Researcher: The target is a SUKH superfamily protein, or possibly one domain of it. Its site combines helices, strands and loops, and the binder is a 78-residue helical minibinder.

Target sequence: MDIILPGPKPPIRSVRQSGSSPGFEPGSNVVVLAAEASHHATDALVELTPIPSDLTTMYWVIDEISLPDVENGYFIHPASLVADRFREYGTVRIEGEEPALVFASDGGGHLFALAGSGRIWRSTTASWFDQFDLAAATLREFFEGLSRQIGGQL

Starting binder: MSIEERLAELQERARRTSDPEEKKRYYLEAGDLFFEAIRRGEFDLQLILFYVIFLLGPRDDPEIERRKEEVREELARR

Co-folded model of the target and the binder:
């Protein structure tokens, strides 16, 4: 979010990526940095349902991430959306796994869920109720993969 | 080499090594780079992703945890 106000410079609240895919407007990939409002949303989510500490750590720094130009698109949802989706659908059920909270999606409509075990699972369809496959052993590995995909496009 | 390129190299080296002391050294070096980039206002999307990866790293080393906190405080000032 790029807002220019009279007086002192506002704090930086969003970060854009230069060098987006050909044919797209520069800066379409964006990270929105956490701020007071997003921290309140994270607190509300934590009160609504326990979440893995890795997710809390992530939300301390970022509000949301939107990368429509990376592969088919990757989207890390803000805590408010995660809470809304939890109120509507709860956690997803994955055989042999702790309940998993949906926190991200891709451009194909696949959902990413973070289980209480720390593992990241990816839906095979756009449905919350179909099979999920293991995508990463940890949230850190998930982001390492995403970072490599972005580095490869630069 | 840009800060982003240096961080990408450190991340890859830390991922590949099984030596805890080498991993720790790479994390502390990465922390210094994050601090410098944030202090200068020189950060982009890739840097923030590396920083999230850094925060999600080892949690059982007091020196790394202190460095994470220092970087968090510097980012908050921006």
């Amino acid at each position: 979010m790029d807002i220019i106000l009279p007086g002192p410079k506002p704090p930086i609240r969003s970060v854009r990526q230069s060098g987006s895919s050909p044919g797209f407007e520069p800066g379409s990939n964006v990270v929105v940095l956490a701020a007071e409002a997003s921290h309140h949303a994270t607190d509300a989510l934590v009160e609504l349902t326990p979440i893995p500490s890795d997710l809390t750590t992530m939300y301390w720094v970022i509000d949301e991430i939107s990368l429509p130009d990376v592969e088919n698109g990757y989207f890390i949802h803000p805590a408010s959306l995660v809470a809304d989706r939890f109120r509507e659908y709860g956690t997803v059920r994955i055989e042999g796994e702790e309940p998993a909270l949906v926190f991200a999606s891709d451009g194909g409509g696949h959902l990413f869920a973070l289980a209480g075990s720390g593992r990241i699972w990816r839906s095979t369809t756009a449905s919350w109720f179909d099979q999920f496959d293991l995508a990463a052993a940890t949230l850190r590995e998930f982001f390492e993969g995403l970072s490599r995909q972005i580095g490869g496009q630069l | 080499m840009s800060i982003e390129e240096r961080l990408a190299e450190l991340q890859e080296r830390a991922r590949r090594t099984s030596d805890p002391e080498e991993k720790k050294r790479y994390y502390l070096e990465a922390g210094d780079l994050f601090f410098e980039a944030i202090r200068r206002g020189e950060f982009d999307l890739q840097l923030i992703l590396f920083y999230v990866i850094f925060l999600l790293g080892p949690r059982d080393d007091p020196e790394i945890e202190r460095r994470k906190e220092e970087v968090r405080e510097e980012l908050a000032r921006r």

Modeller: The binder's third helix lies along a largely hydrophobic surface with charged residues at its edge. All structures and outcomes here are computed, and no experiment supports them. Each variant is compared with the reference, meaning the best design so far.

Researcher: What does arginine 59 to histidine do, in the loop after that helix?

Modeller: It is predicted to diminish binding. Arginine forms a salt bridge with target Asp54, while the shorter, mostly neutral histidine finds no lasting partner. The binder also shifts, so the bridge alone may not explain the result.

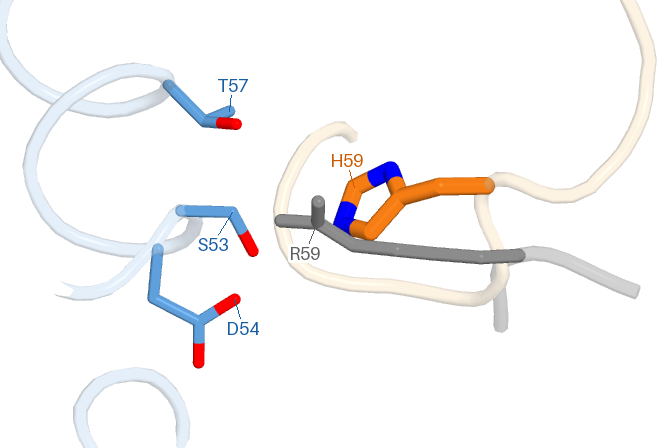
Arginine 59 to histidine, with the old side chain gray, the new one orange, and target Ser53, Asp54 and Thr57 blue. Each close-up shows one of several predicted models, with close polar atoms joined by dashes; the text follows the consensus of the predictions, so the two can differ.

Researcher: And isoleucine 53 to leucine, in the third helix?

Modeller: A large predicted loss. Isoleucine rests against target Arg140, Phe143 and Glu144, but the variant cannot be placed reliably. The two side chains are equal in size, which suggests that branching matters here.

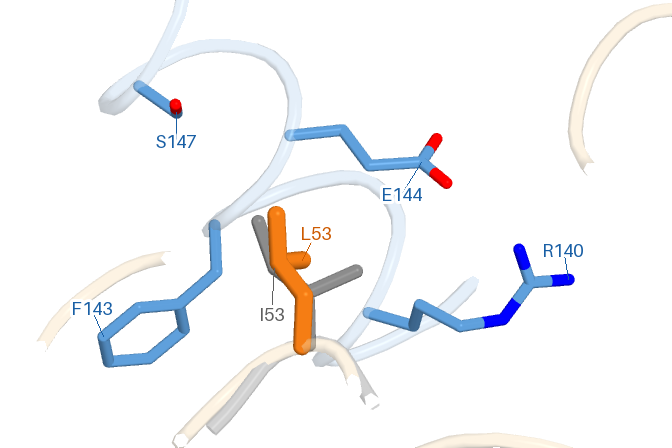
Isoleucine 53 to leucine, beside target Arg140, Phe143 and Glu144.

Researcher: What if isoleucine 53 to leucine comes with arginine 59 to tyrosine?

Modeller: The pair is predicted to destabilize the complex greatly. Leu53 keeps isoleucine's neighbours and makes a backbone hydrogen bond to target Arg140, but the salt bridge disappears and the binder moves. Given its effect alone, leucine probably contributes.

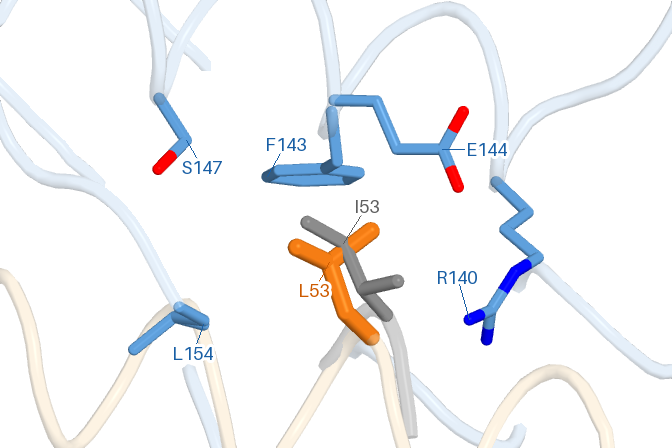
Isoleucine 53 to leucine in the paired variant, near target Arg140, Phe143 and Glu144.

Researcher: How about leucine 75 to phenylalanine, in the fourth helix?

Modeller: This is predicted to boost binding, and it becomes the reference. Leucine only grazes target Val61, whereas the ring lies against both Val61 and Leu33, plausibly covering that hydrophobic patch better. Binder Ile48, Leu49 and Val52 also gain nonpolar contacts.

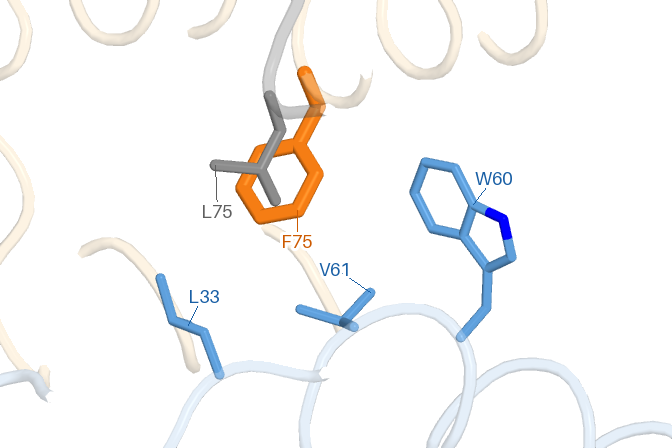
Leucine 75 to phenylalanine, with target Leu33, Trp60 and Val61.

Researcher: Aspartate 44 to proline, just before the third helix?

Modeller: Binding is predicted to diminish sharply. Aspartate merely brushes target Val15, and proline has no stable contact, which hardly explains so large an effect. Proline may constrain the loop, or aspartate may help cap the helix.

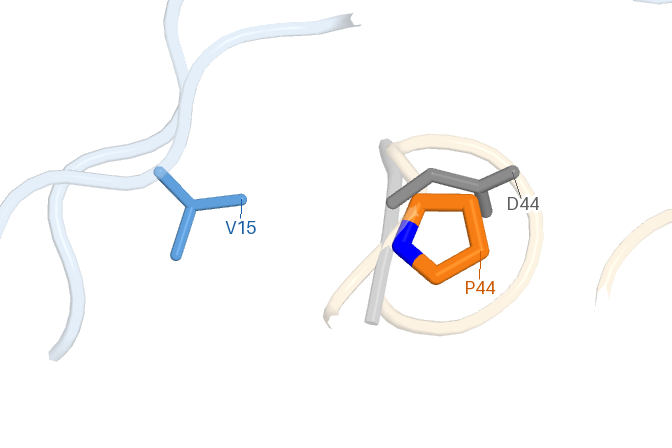
Aspartate 44 to proline, near target Val15.

Researcher: Within that helix, what about leucine 45 to alanine with isoleucine 48 to alanine?

Modeller: The predicted loss is large. Together the original side chains cover target Val31, Leu33, Leu67 and Ile150, while the alanines reach only Asn29 and Val31. The binder shifts, and its Gln46 loses its hydrogen bonds to target Ser147. Lost hydrophobic bulk is a likely cause, though neither replacement is isolated.

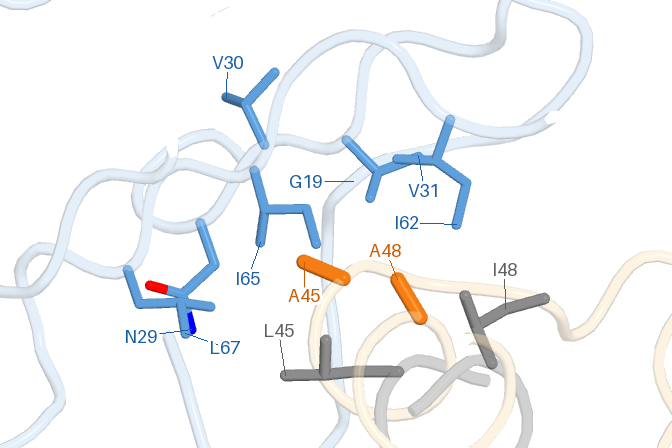
Leucine 45 and isoleucine 48 to alanine, with target Asn29, Val31 and Leu67.

Researcher: And leucine 49 to isoleucine, on the same helix?

Modeller: Predicted binding is about level, so the reference stays. Isoleucine retains target Phe143 and Ser147 but gives up Leu146, apparently a dispensable contact.

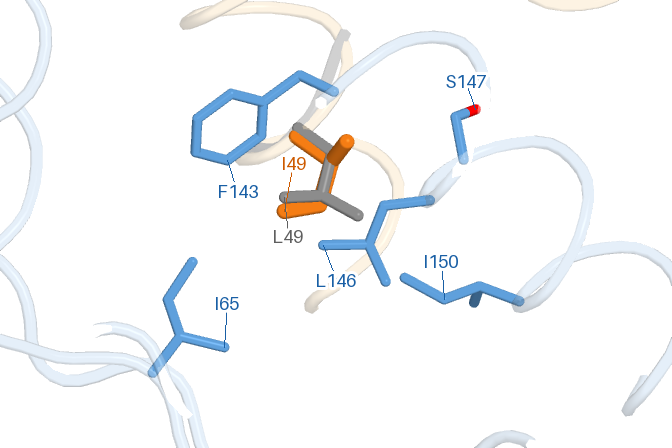
Leucine 49 to isoleucine, beside target Phe143, Leu146 and Ser147.

Researcher: What comes of isoleucine 48 to valine plus leucine 56 to tyrosine?

Modeller: They are predicted to destabilize the complex severely. Val48 still meets target Val31 and Leu33. Tyr56 keeps target Asp54, Thr57, Leu139 and Arg140, even adding hydrogen bonds, while binder Ile53 and Arg78 lose theirs. The bulky ring may fit poorly, but the contacts don't settle the cause.

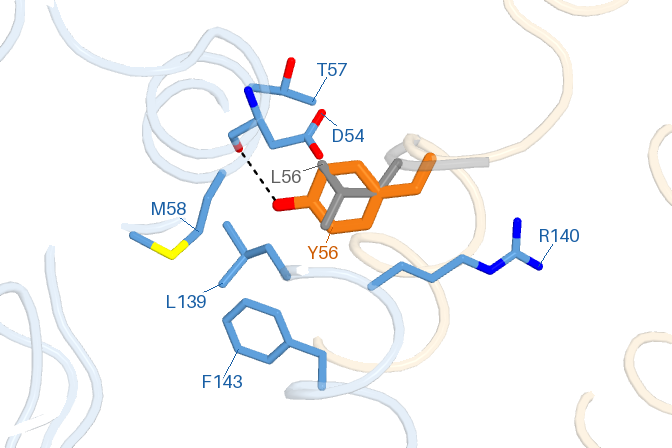
Leucine 56 to tyrosine, among target Asp54, Thr57, Leu139 and Arg140.

Researcher: Leucine 45 to valine with arginine 59 to serine?

Modeller: There is little predicted change, and neither is kept. Val45 holds target Val31 and trades Leu67 and Ile150 for Ile12. Serine drops the salt bridge, while binder Arg78 gains contacts with target Leu33 and Ala34. The bridge therefore seems expendable, at least in this combination.

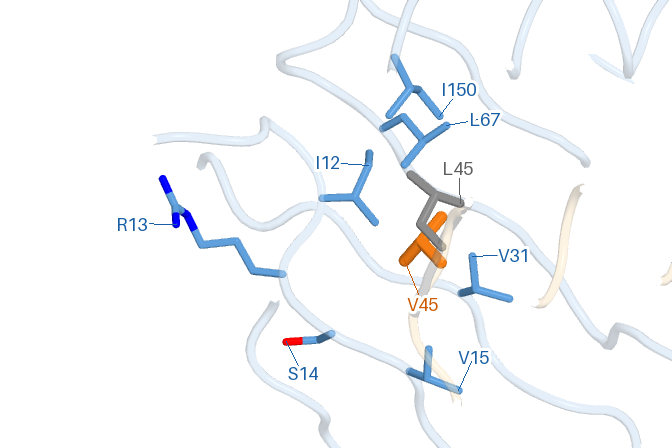
Leucine 45 to valine, with target Ile12, Val31, Leu67 and Ile150.

Researcher: What about phenylalanine 35 to leucine in the second helix, with tyrosine 51 to leucine in the third?

Modeller: The pair is predicted to stabilize the complex, and both join Phe75 in the reference. Position 35 has no persistent target contact before or after, and position 51 meets target Val61 either way. Elsewhere, binder Ile48 gains target Val61, binder Arg78 gains target Leu33, and binder Arg72 forms a backbone hydrogen bond to target Trp60. Smaller side chains may let the helices settle better, but neither replacement can take the credit alone.

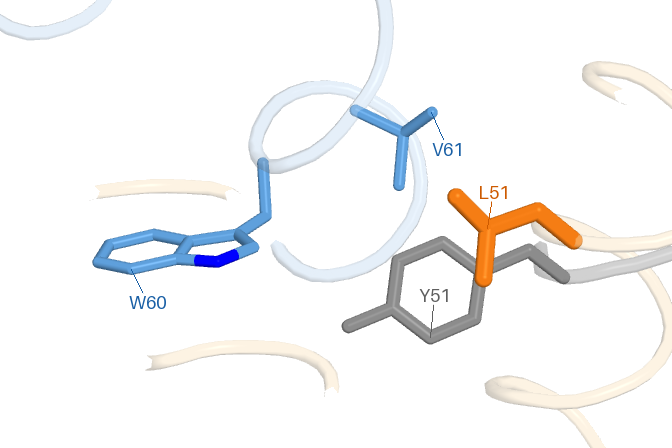
Tyrosine 51 to leucine, beside target Trp60 and Val61.

Researcher: How does leucine 49 to isoleucine fare on this reference?

Modeller: Predicted binding is again essentially unchanged, and leucine stays. Target Phe143 and Ser147 remain in contact, while Leu146 and Ile150 drop away. A new hydrogen bond from binder Arg59 to target Ser53 might offset some of that.

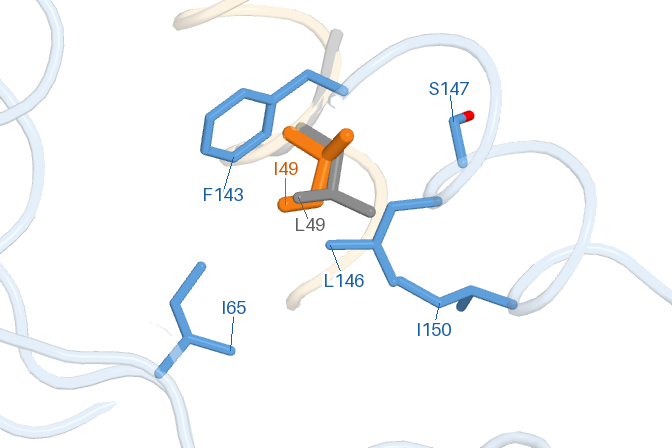
Leucine 49 to isoleucine, with target Phe143, Leu146, Ser147 and Ile150.

Researcher: And leucine 45 to isoleucine together with leucine 49 to isoleucine?

Modeller: The prediction is neutral, so neither carries forward. Both positions release target Ile150, but binder Gln46 picks it up, and Ile45 adds target Asn29. This area seems to tolerate some rearrangement.

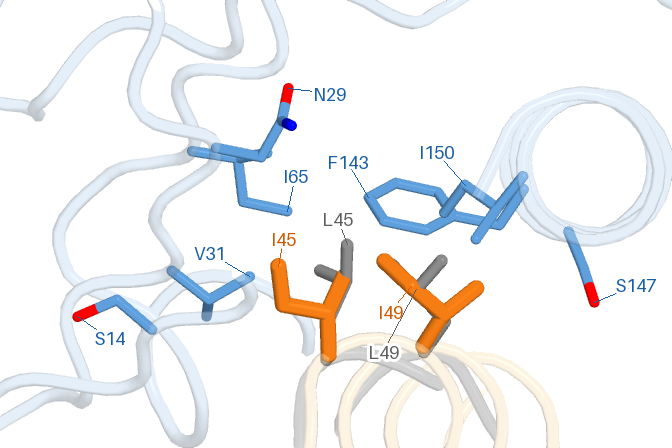
Leucines 45 and 49 to isoleucine, near target Asn29, Val31, Phe143 and Ile150.

Researcher: Glutamine 46 to arginine with valine 52 to isoleucine, both in the third helix?

Modeller: Predicted stability holds steady, and the reference stands. Arginine exchanges glutamine's hydrogen bonds to target Ser147 for contact with Ile150 and Gly151. The larger Ile52 keeps target Val61 and Phe143 and adds Ile62. Extra packing may balance the lost polar bonds.

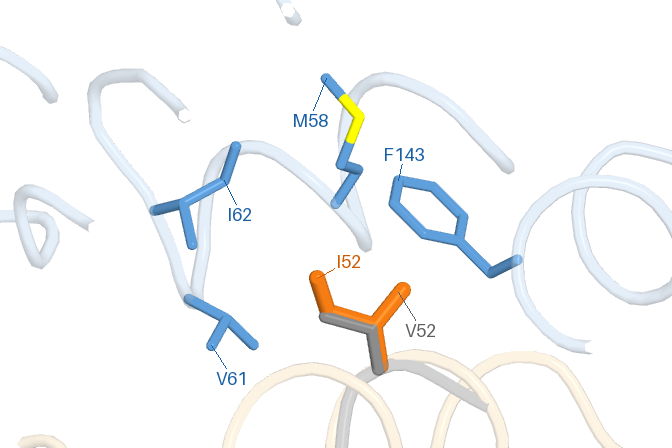
Valine 52 to isoleucine, among target Val61, Ile62 and Phe143.

Researcher: What happens with isoleucine 53 to valine and leucine 56 to valine?

Modeller: They are predicted to diminish binding greatly. The original residues span the target from Asp54 and Thr57 to Phe143 and Glu144. The variant has no trustworthy placement, so its contacts are unknown, but the shorter valines may fail to fill that stretch.

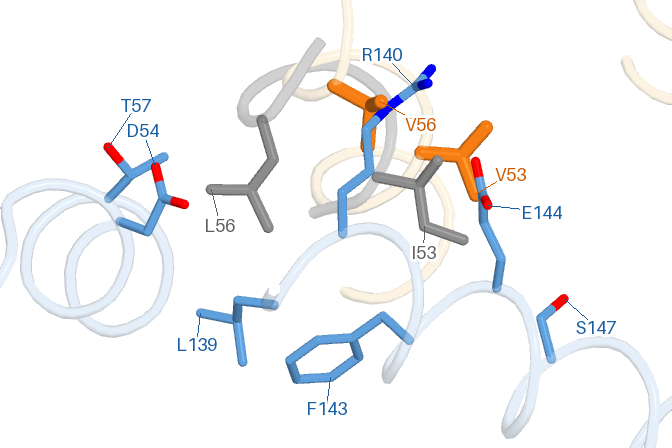
Isoleucine 53 and leucine 56 to valine, overlaid on the reference pose near target Asp54, Arg140 and Phe143.

Researcher: And leucine 45 to isoleucine by itself?

Modeller: Neither a gain nor a loss is predicted, and it isn't adopted. Isoleucine keeps target Val31 and Leu67 and swaps Ile150 for Asn29. Similar hydrophobic bulk appears sufficient here.

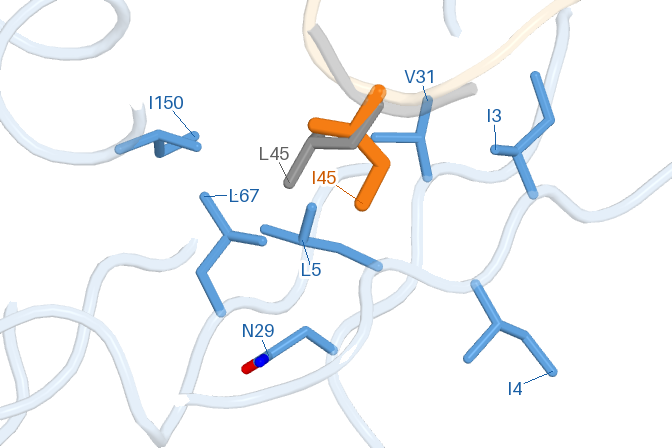
Leucine 45 to isoleucine, with target Asn29, Val31, Leu67 and Ile150.

Researcher: Leucine 56 to alanine, with alanine 76 to methionine in the fourth helix?

Modeller: That gives a large predicted loss. In the reference, Leu56 sits among target Asp54, Thr57, Leu139 and Arg140, and Ala76 touches target Trp60. The variant's docking is too uncertain to read. Alanine could leave a cavity, or methionine could crowd the tryptophan.

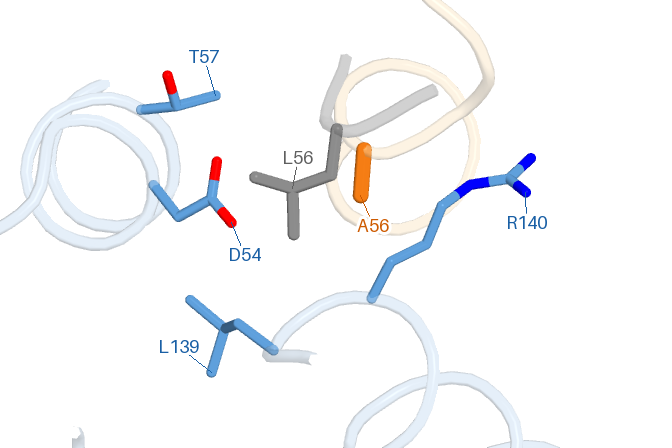
Leucine 56 to alanine, superimposed on the reference pose beside target Asp54, Thr57, Leu139 and Arg140.

Researcher: What does phenylalanine 75 to glutamate do?

Modeller: It is predicted to destabilize the complex. Glutamate touches target Trp60 instead of Leu33 and Val61, and binder Ile48, Arg72 and Arg78 lose contacts too. As with the comparison to leucine, this suggests that the patch prefers a broad nonpolar side chain.

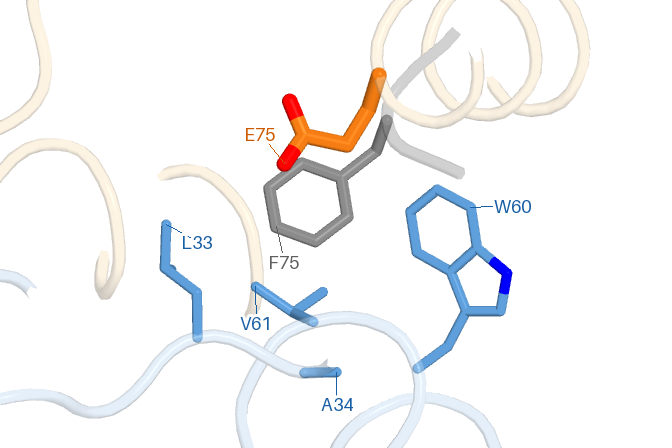
Phenylalanine 75 to glutamate, near target Leu33, Trp60 and Val61.

Researcher: How about leucine 49 to valine?

Modeller: Predicted binding hardly moves, and leucine remains. Valine keeps only target Ser147, losing Phe143, Leu146 and Ile150, although binder Gln46 now reaches the last of these. Leucine's longer reach evidently matters less than its contacts suggest.

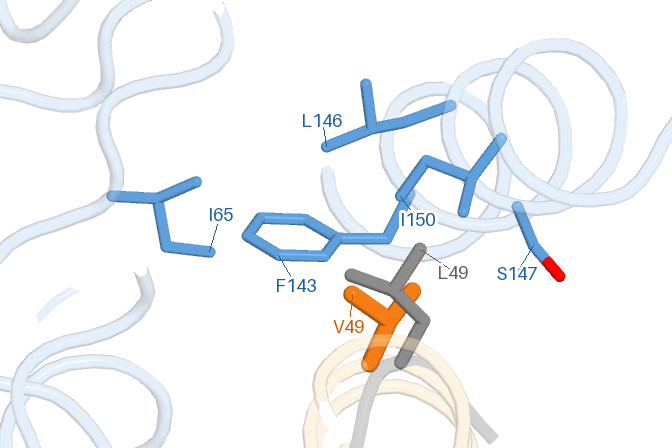
Leucine 49 to valine, beside target Phe143, Leu146, Ser147 and Ile150.

Researcher: And glutamine 46 to serine with phenylalanine 50 to tyrosine, a helical turn away?

Modeller: The variant is predicted to bind about as well, and isn't retained. Serine loses the hydrogen bonds to target Ser147. Phenylalanine only skims that residue, whereas tyrosine leans on target Leu154. Either the effects cancel or both are small.

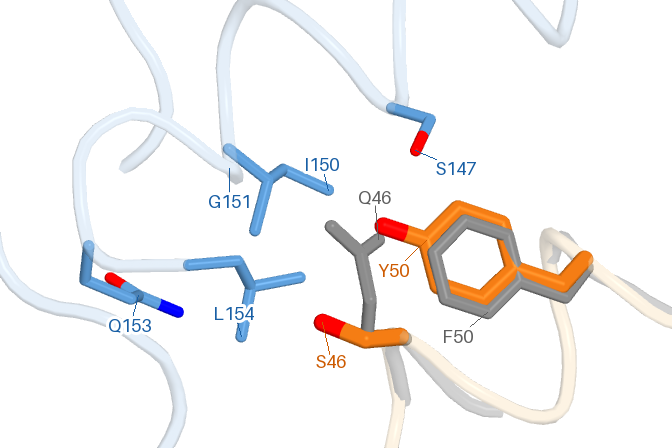
Glutamine 46 to serine and phenylalanine 50 to tyrosine, with target Ser147, Ile150 and Leu154.

Researcher: Which design is best overall?

Modeller: The one carrying phenylalanine 35 to leucine, tyrosine 51 to leucine and leucine 75 to phenylalanine. It shows a large predicted gain over the start, with a confidently modelled interface.

Final binder: MSIEERLAELQERARRTSDPEEKKRYYLEAGDLFLEAIRRGEFDLQLILFLVIFLLGPRDDPEIERRKEEVREEFARR

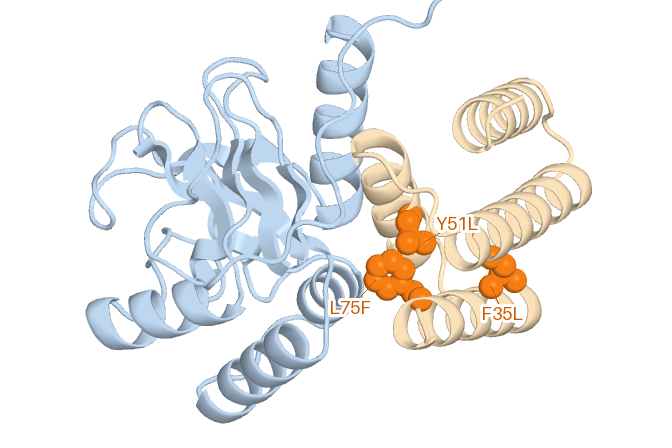
The final complex, with the target pale blue, the binder pale orange, and side chains that differ from the start as orange spheres.

Researcher: So what does this target want from a binder?

Modeller: The predictions favor a hydrophobic helix face made of binder positions 45, 48, 49, 51, 52, 53 and 56. Ile53 and Leu56, around target Arg140, look the most demanding. Every variant altering either brings a large predicted loss, although position 56 never changes alone. Positions 45 and 49 accept leucine, isoleucine or valine in the combinations seen, and the polar contacts of Gln46 and Arg59 appear negotiable.

On the neighbouring helix, the predictions favor phenylalanine at 75 over target Leu33 and Val61, with binder Arg72 and Ala76 beside target Trp60. They also favor leucines at binder positions 35 and 51, taken as a pair.

They argue against glutamate at 75, proline at 44, histidine at 59, alanines at both 45 and 48, and even a change of branching at 53.